# Fitting an antibody to a mixed surface of charge and grease

This site poses a problem of mixed chemistry. Its helices, strands and loops put acidic and basic side chains right beside aliphatic and aromatic ones, so a binder has to cover greasy surface without leaving polar groups stranded. The target is a putative Se/S carrier protein-like domain-containing protein from Clostridia, and the binder is an antibody Fv.

The target sequence: MYENCKRERHTQLVISFKNTTAAMEMESRAKSENIYGRIIPLPSKISAGCGLAWKTEPDMRNETINFMQKEKIQWDAVYELDLF

The starting heavy and light chains: VH: QVQLVQSGAEVKKPGASVKVSCKASGYSFTTGSMHWVRQAPGQGLEWMGTIYLYNGKTNYAQKFQGRVSMTRDTSTSTVYMELSSLRYEDTAVYYCAREYLERLSEGLYLFINALAYWGQGTLVTVSS VL: QSVLTQPASVSGSPGQSITISCTGTSSDDVILNFVSWYQQHPGKAPKLMIYEVSKRPSGVSSRFSGSKSGNTASLTISGLQAEDEADYYCFSDANSKTRVFGGGTKLTVL

No experiment stands behind the structures or outcomes here; all are predictions. Residues are numbered sequentially along each chain, not by an antibody scheme.

## 1. Light V30H and S96P

Are light V30H and S96P an improvement on the starting design? No, they are a predicted step backward. In CDR-L1, histidine keeps valine's contact with target N66 but loses Q69, while proline in CDR-L3 gives up target E63. New polar contacts from light D93 and A94 apparently fail to compensate, and the start remains the running best.

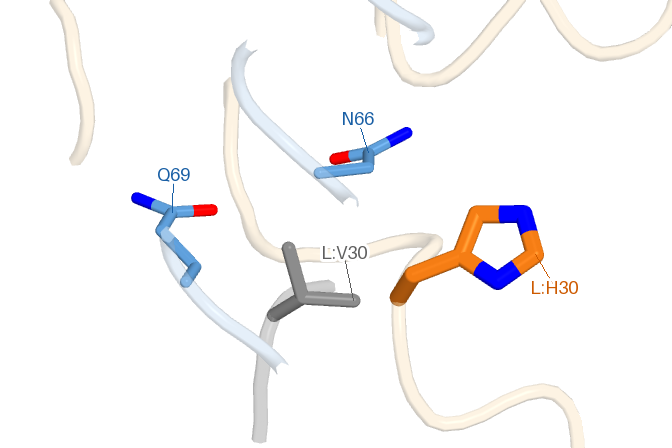
Light V30H beside target N66 and Q69, with the old side chain gray, the new one orange and the target's residues blue. The close-ups each come from a single predicted structure, whose polar contacts are dashed; some don't hold up in repeat predictions, and the text doesn't count them.

## 2. Heavy L108G and light N33I

Are heavy L108G and light N33I favourable for binding? The prediction is unfavourable. The CDR-H3 leucine nestles against target K45, I46, Y79 and L81, whereas glycine only grazes E80 and L81. Isoleucine still touches target Q69 but cannot keep asparagine's hydrogen bond. Either loss could matter, and neither change stays.

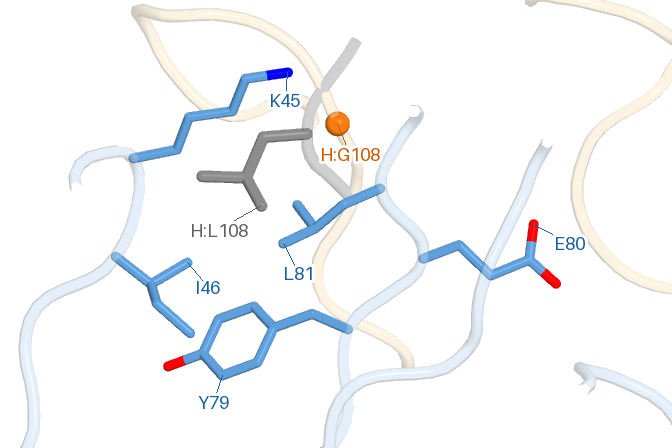
Heavy L108G with target K45, I46, Y79, E80 and L81.

## 3. Heavy Y52I

What happens to binding with heavy Y52I? It is predicted to deteriorate, so tyrosine stays. Both side chains lie against target D59 from CDR-H2, leaving the contacts with no explanation to offer.

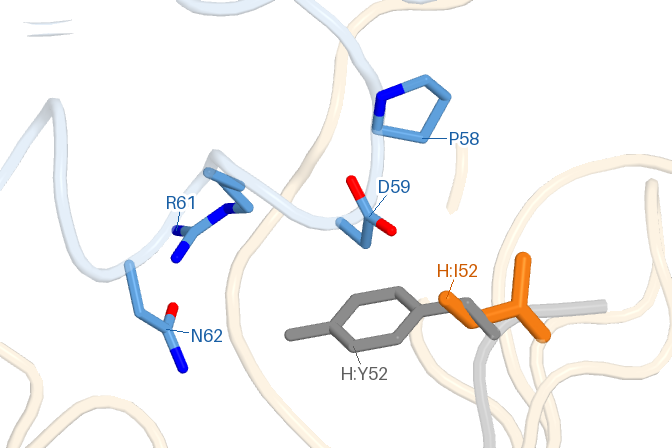
Heavy Y52I near target P58, D59, R61 and N62.

## 4. Light F34Y and R99Q

Do light F34Y and R99Q improve on the running best? Yes, the model favours them, and both carry forward. Tyrosine in CDR-L1 covers target I65 and W75 as phenylalanine does, while light position 99 only brushes target N62 before and after. This round cannot say which change helps.

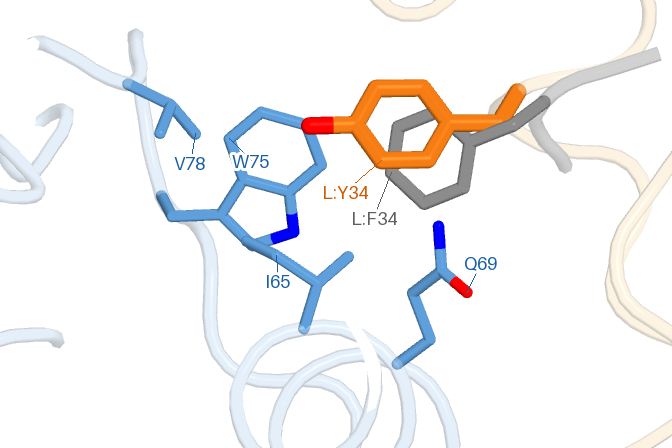
Light F34Y with target I65, Q69, W75 and V78.

## 5. Light Y34F

Is light Y34F favourable or unfavourable? Unfavourable, by prediction, so tyrosine stays. The ring still meets target I65 and W75. Because light Q99 remains in place, this reversal isolates a benefit from the hydroxyl, although no partner for it shows up here.

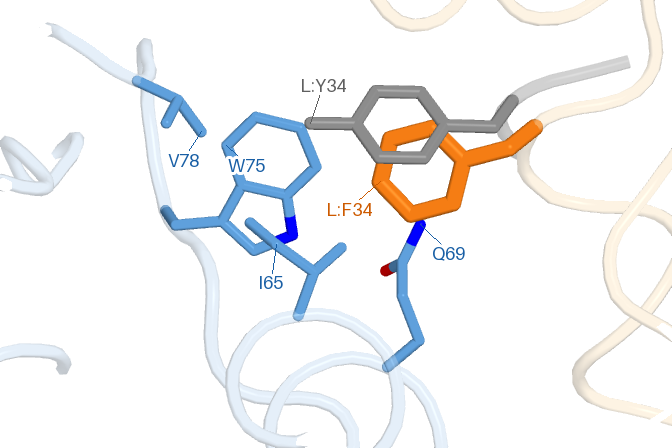
Light Y34F with target I65, Q69, W75 and V78.

## 6. Heavy F111Y

What does heavy F111Y do to binding? Predicted binding improves, making this the new running best. The CDR-H3 ring keeps its contacts with target R61 and V78, along with the backbone hydrogen bond to V78, and now reaches L13 and E80 too. A polar tip plausibly suits these charged surroundings. Elsewhere, light Y34 gains a hydrogen bond to target W75, and heavy Y54 gains one to the target T11 backbone.

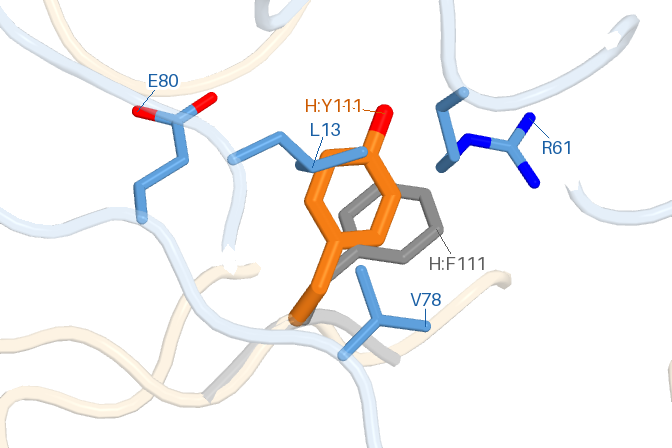
Heavy F111Y among target L13, R61, V78 and E80.

## 7. Light Y34S

Is light Y34S an improvement? No, it is a computed setback and is dropped. Serine loses all steady contact with target I65 and W75, including the hydrogen bond. Taken with round 5, this suggests the position needs both a hydroxyl and the ring that holds it out.

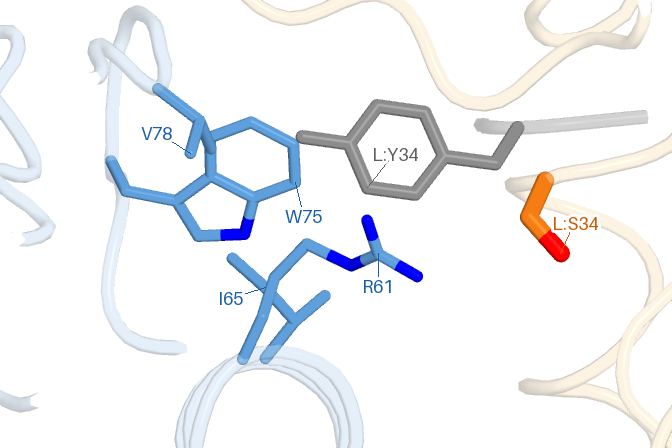
Light Y34S with target R61, I65, W75 and V78.

## 8. Light V30G

Is light V30G favourable? It is predicted to be unfavourable, so valine stays. In the running best, this residue's backbone hydrogen-bonds to target Q69, but glycine makes no lasting contact. Since glycine has the same backbone groups, the cause may be a floppier loop.

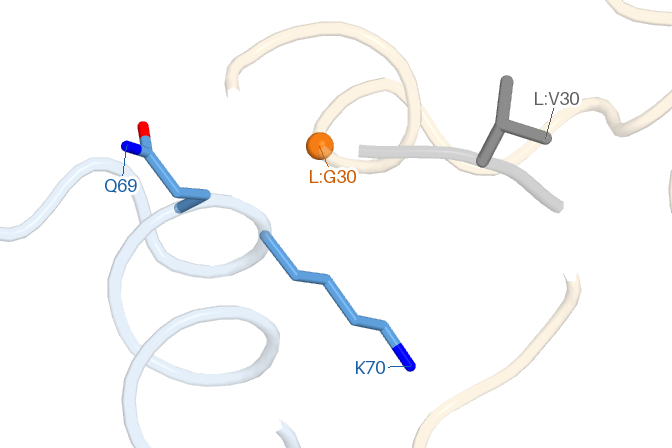
Light V30G near target Q69 and K70, with the old binder laid onto the new pose.

## 9. Heavy Y52I

What happens when the current running best carries heavy Y52I? Predicted binding improves, and isoleucine carries forward. Both residues now touch target P58 as well as D59. An aliphatic side chain is a reasonable neighbour for proline, but the contacts do not explain the reversal from round 3. The same change can fare differently once other positions have changed.

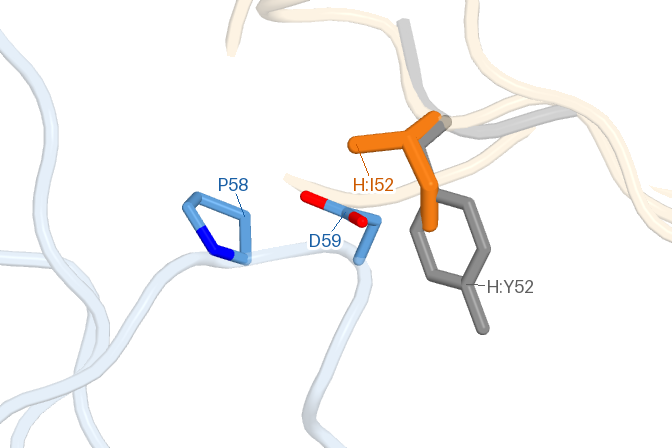
Heavy Y52I against target P58 and D59.

## 10. Light S96P

Does light S96P beat the running best? No, it is predicted to be on par, and serine stays. Serine only skims target N62, E63 and N66, so there is probably little to lose when proline lets go.

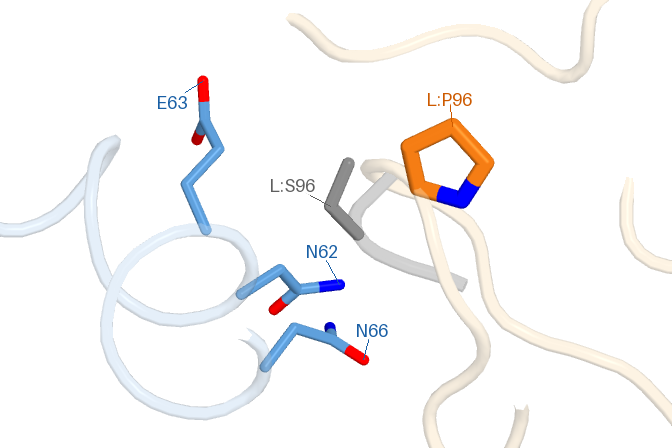
Light S96P near target N62, E63 and N66.

## 11. Light V30H and Y34F

Are light V30H and Y34F favourable together? The model finds them unfavourable, and both are dropped. Histidine touches target N66, Q69 and K70 but loses the backbone hydrogen bond to Q69. Phenylalanine forfeits the bond to target W75, and light K97 loses its salt bridge to target E63. The result fits round 5, though the blame cannot be divided.

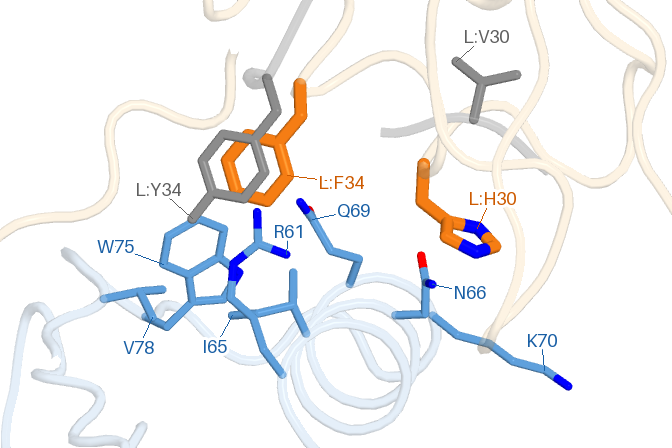
Light Y34F and V30H with target I65, N66, Q69, K70 and W75.

## 12. Heavy L101W

How does binding respond to heavy L101W? It is predicted to deteriorate sharply, so leucine stays. Both side chains rest against target E80 from CDR-H3, but with tryptophan, heavy G32 loses its backbone hydrogen bond to E80 and heavy Y54 loses its hold on target R9 and H10. The bulky ring probably displaces neighbouring loops.

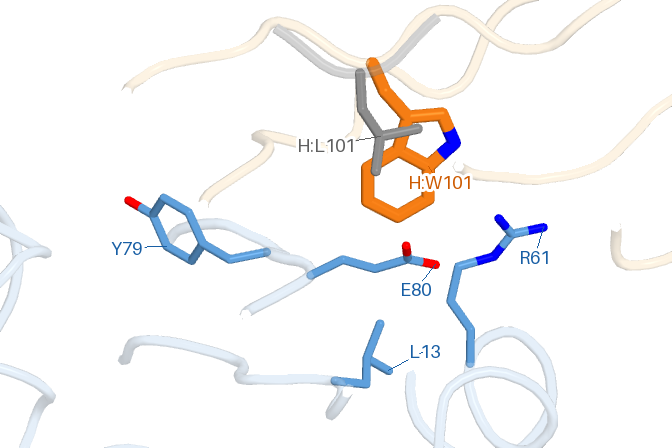
Heavy L101W with target L13, R61, Y79 and E80.

## 13. Heavy L108N

Is heavy L108N an improvement? No, it is a large predicted step backward and is discarded. Asparagine hydrogen-bonds to target K45 and the D82 backbone but abandons I46 and Y79. Heavy E106 also loses its backbone bond to K45. New hydrogen bonds seem a poor trade for leucine's fit on this greasy patch.

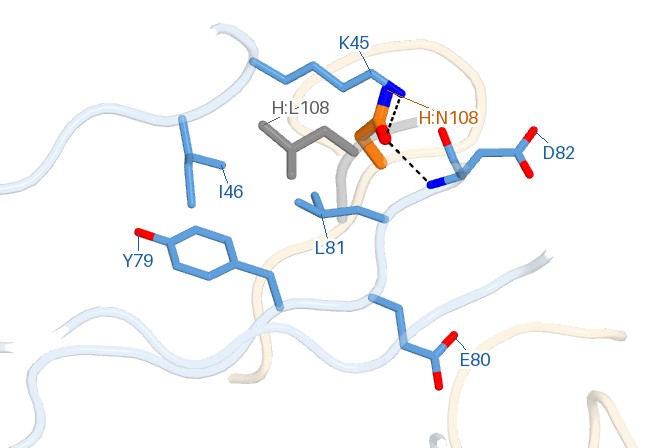
Heavy L108N with target K45, I46, Y79, L81 and D82.

## 14. Heavy T31S and I52Y

Are heavy T31S and I52Y favourable? Not according to the prediction, which is worse, so neither stays. In CDR-H1, serine hydrogen-bonds to target R9, which threonine only brushes. Tyrosine meets target P58 and D59 as isoleucine does, while heavy Y111 loses target Y79. Undoing round 9 could account for the decline, but serine's own effect is unknown.

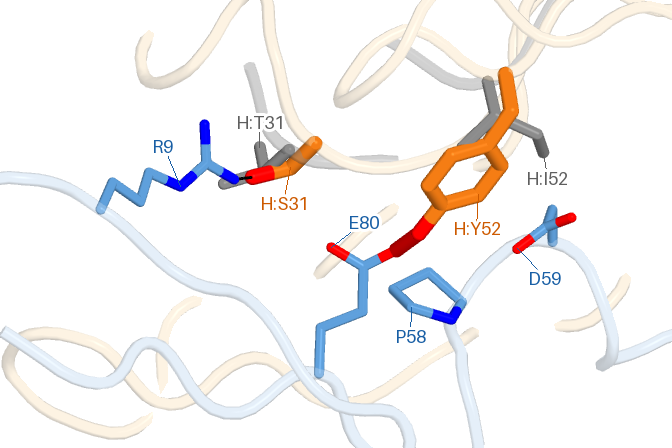
Heavy I52Y and T31S with target R9, P58, D59 and E80.

## 15. Heavy Y100W and light V30H

What happens with heavy Y100W and light V30H? Predicted binding stays level, and the running best stands. Neither aromatic at heavy position 100 steadily touches the target. Histidine rests against target Q69 without valine's backbone hydrogen bond, so losing that bond is not always costly, unless tryptophan offsets it.

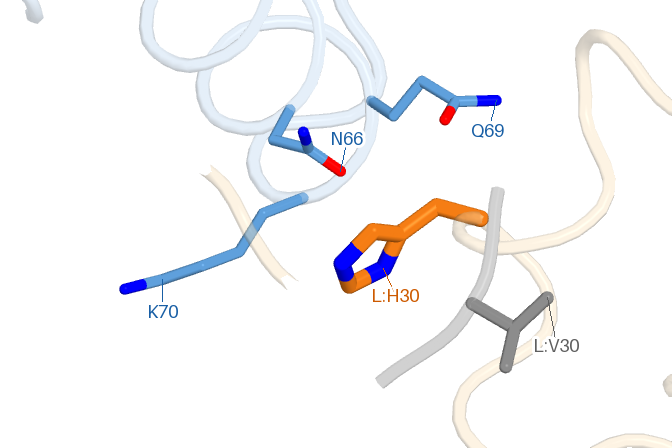
Light V30H near target N66, Q69 and K70, with the old binder laid onto the new pose.

## 16. Heavy L101N

Does heavy L101N improve on the running best? No, it is predicted to be far worse and is dropped. Asparagine hydrogen-bonds to target E80, but heavy Y111 loses target L13 and Y79, and heavy N55 loses its bond to target D59. As with tryptophan, other contacts suffer, suggesting that leucine's size and greasiness support the surrounding loops.

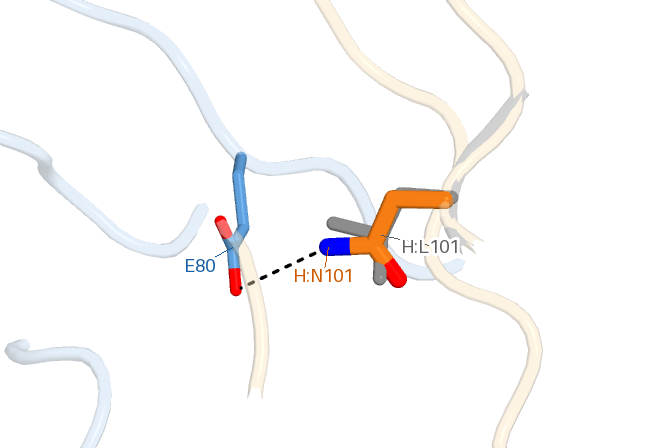
Heavy L101N beside target E80.

## 17. Light D93N

Is light D93N favourable or unfavourable? Neither; it looks neutral in the model, and aspartate stays. This CDR-L3 residue grazes target N62 and N66 before the change and only N62 afterwards, so its charge seems to matter little.

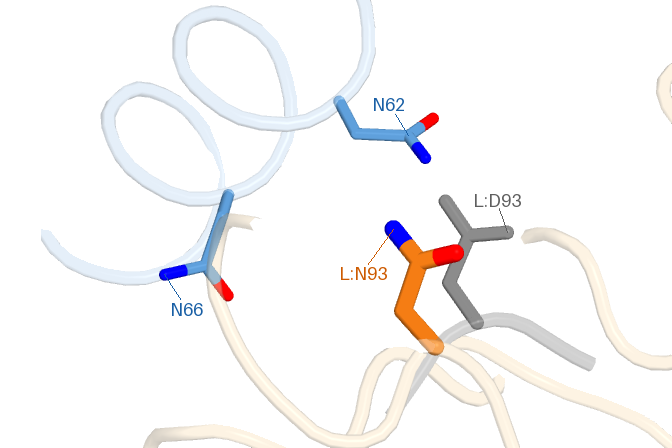
Light D93N near target N62 and N66.

## 18. Heavy L108F

What happens to binding with heavy L108F? It is predicted to fall steeply, so leucine stays. Phenylalanine touches the same target residues, K45, I46, Y79 and L81. Yet heavy E106 loses its backbone bond to K45, as it does with glycine or asparagine here, and heavy Y54 and light K97 also lose polar contacts. The patch seems to select for shape as well as greasiness.

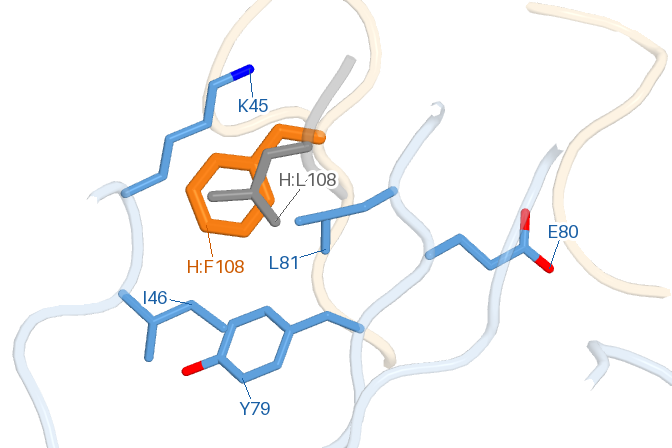
Heavy L108F with target K45, I46, Y79, E80 and L81.

## What this target wants

The best design is the one from round 9, carrying heavy Y52I and F111Y with light F34Y and R99Q. It is predicted to bind far better than the start, and its interface is modelled with confidence.

Its sequences: VH: QVQLVQSGAEVKKPGASVKVSCKASGYSFTTGSMHWVRQAPGQGLEWMGTIILYNGKTNYAQKFQGRVSMTRDTSTSTVYMELSSLRYEDTAVYYCAREYLERLSEGLYLYINALAYWGQGTLVTVSS VL: QSVLTQPASVSGSPGQSITISCTGTSSDDVILNYVSWYQQHPGKAPKLMIYEVSKRPSGVSSRFSGSKSGNTASLTISGLQAEDEADYYCFSDANSKTQVFGGGTKLTVL

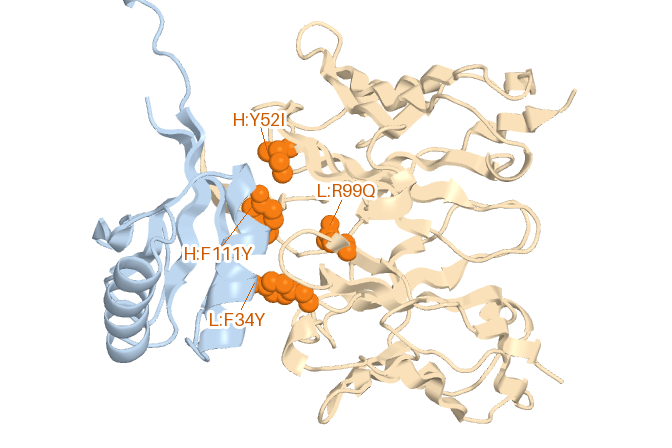
The whole final complex, with the target pale blue, the binder pale orange and the side chains that differ from the start as orange spheres.

The predictions favour a CDR-H3 that runs along the target's V78–D82 stretch, making backbone hydrogen bonds from heavy G107, Y109 and Y111. They favour leucine at heavy 108, on target K45, I46, Y79 and L81, and leucine at heavy 101, beside target E80. Both bulky aromatic and small polar replacements fare badly at these two positions.

Where greasy and polar groups meet, the predictions prefer tyrosine to phenylalanine. Heavy Y111 covers target L13 and V78 while hydrogen-bonding to E80, and light Y34 covers target I65 and W75 while hydrogen-bonding to W75. Isoleucine at heavy 52 is preferred only in the later background, and light R99Q has no demonstrated benefit of its own.

Salt bridges from heavy K57, heavy E99 and light K97 to target D59, R61 and E63 complete the modelled interface, though none is tested directly. Light 93 and 96 appear tolerant. The predictions argue against glycine at light 30, against stripping the ring or hydroxyl from light 34, and against trading a well-fitted leucine for extra hydrogen bonds.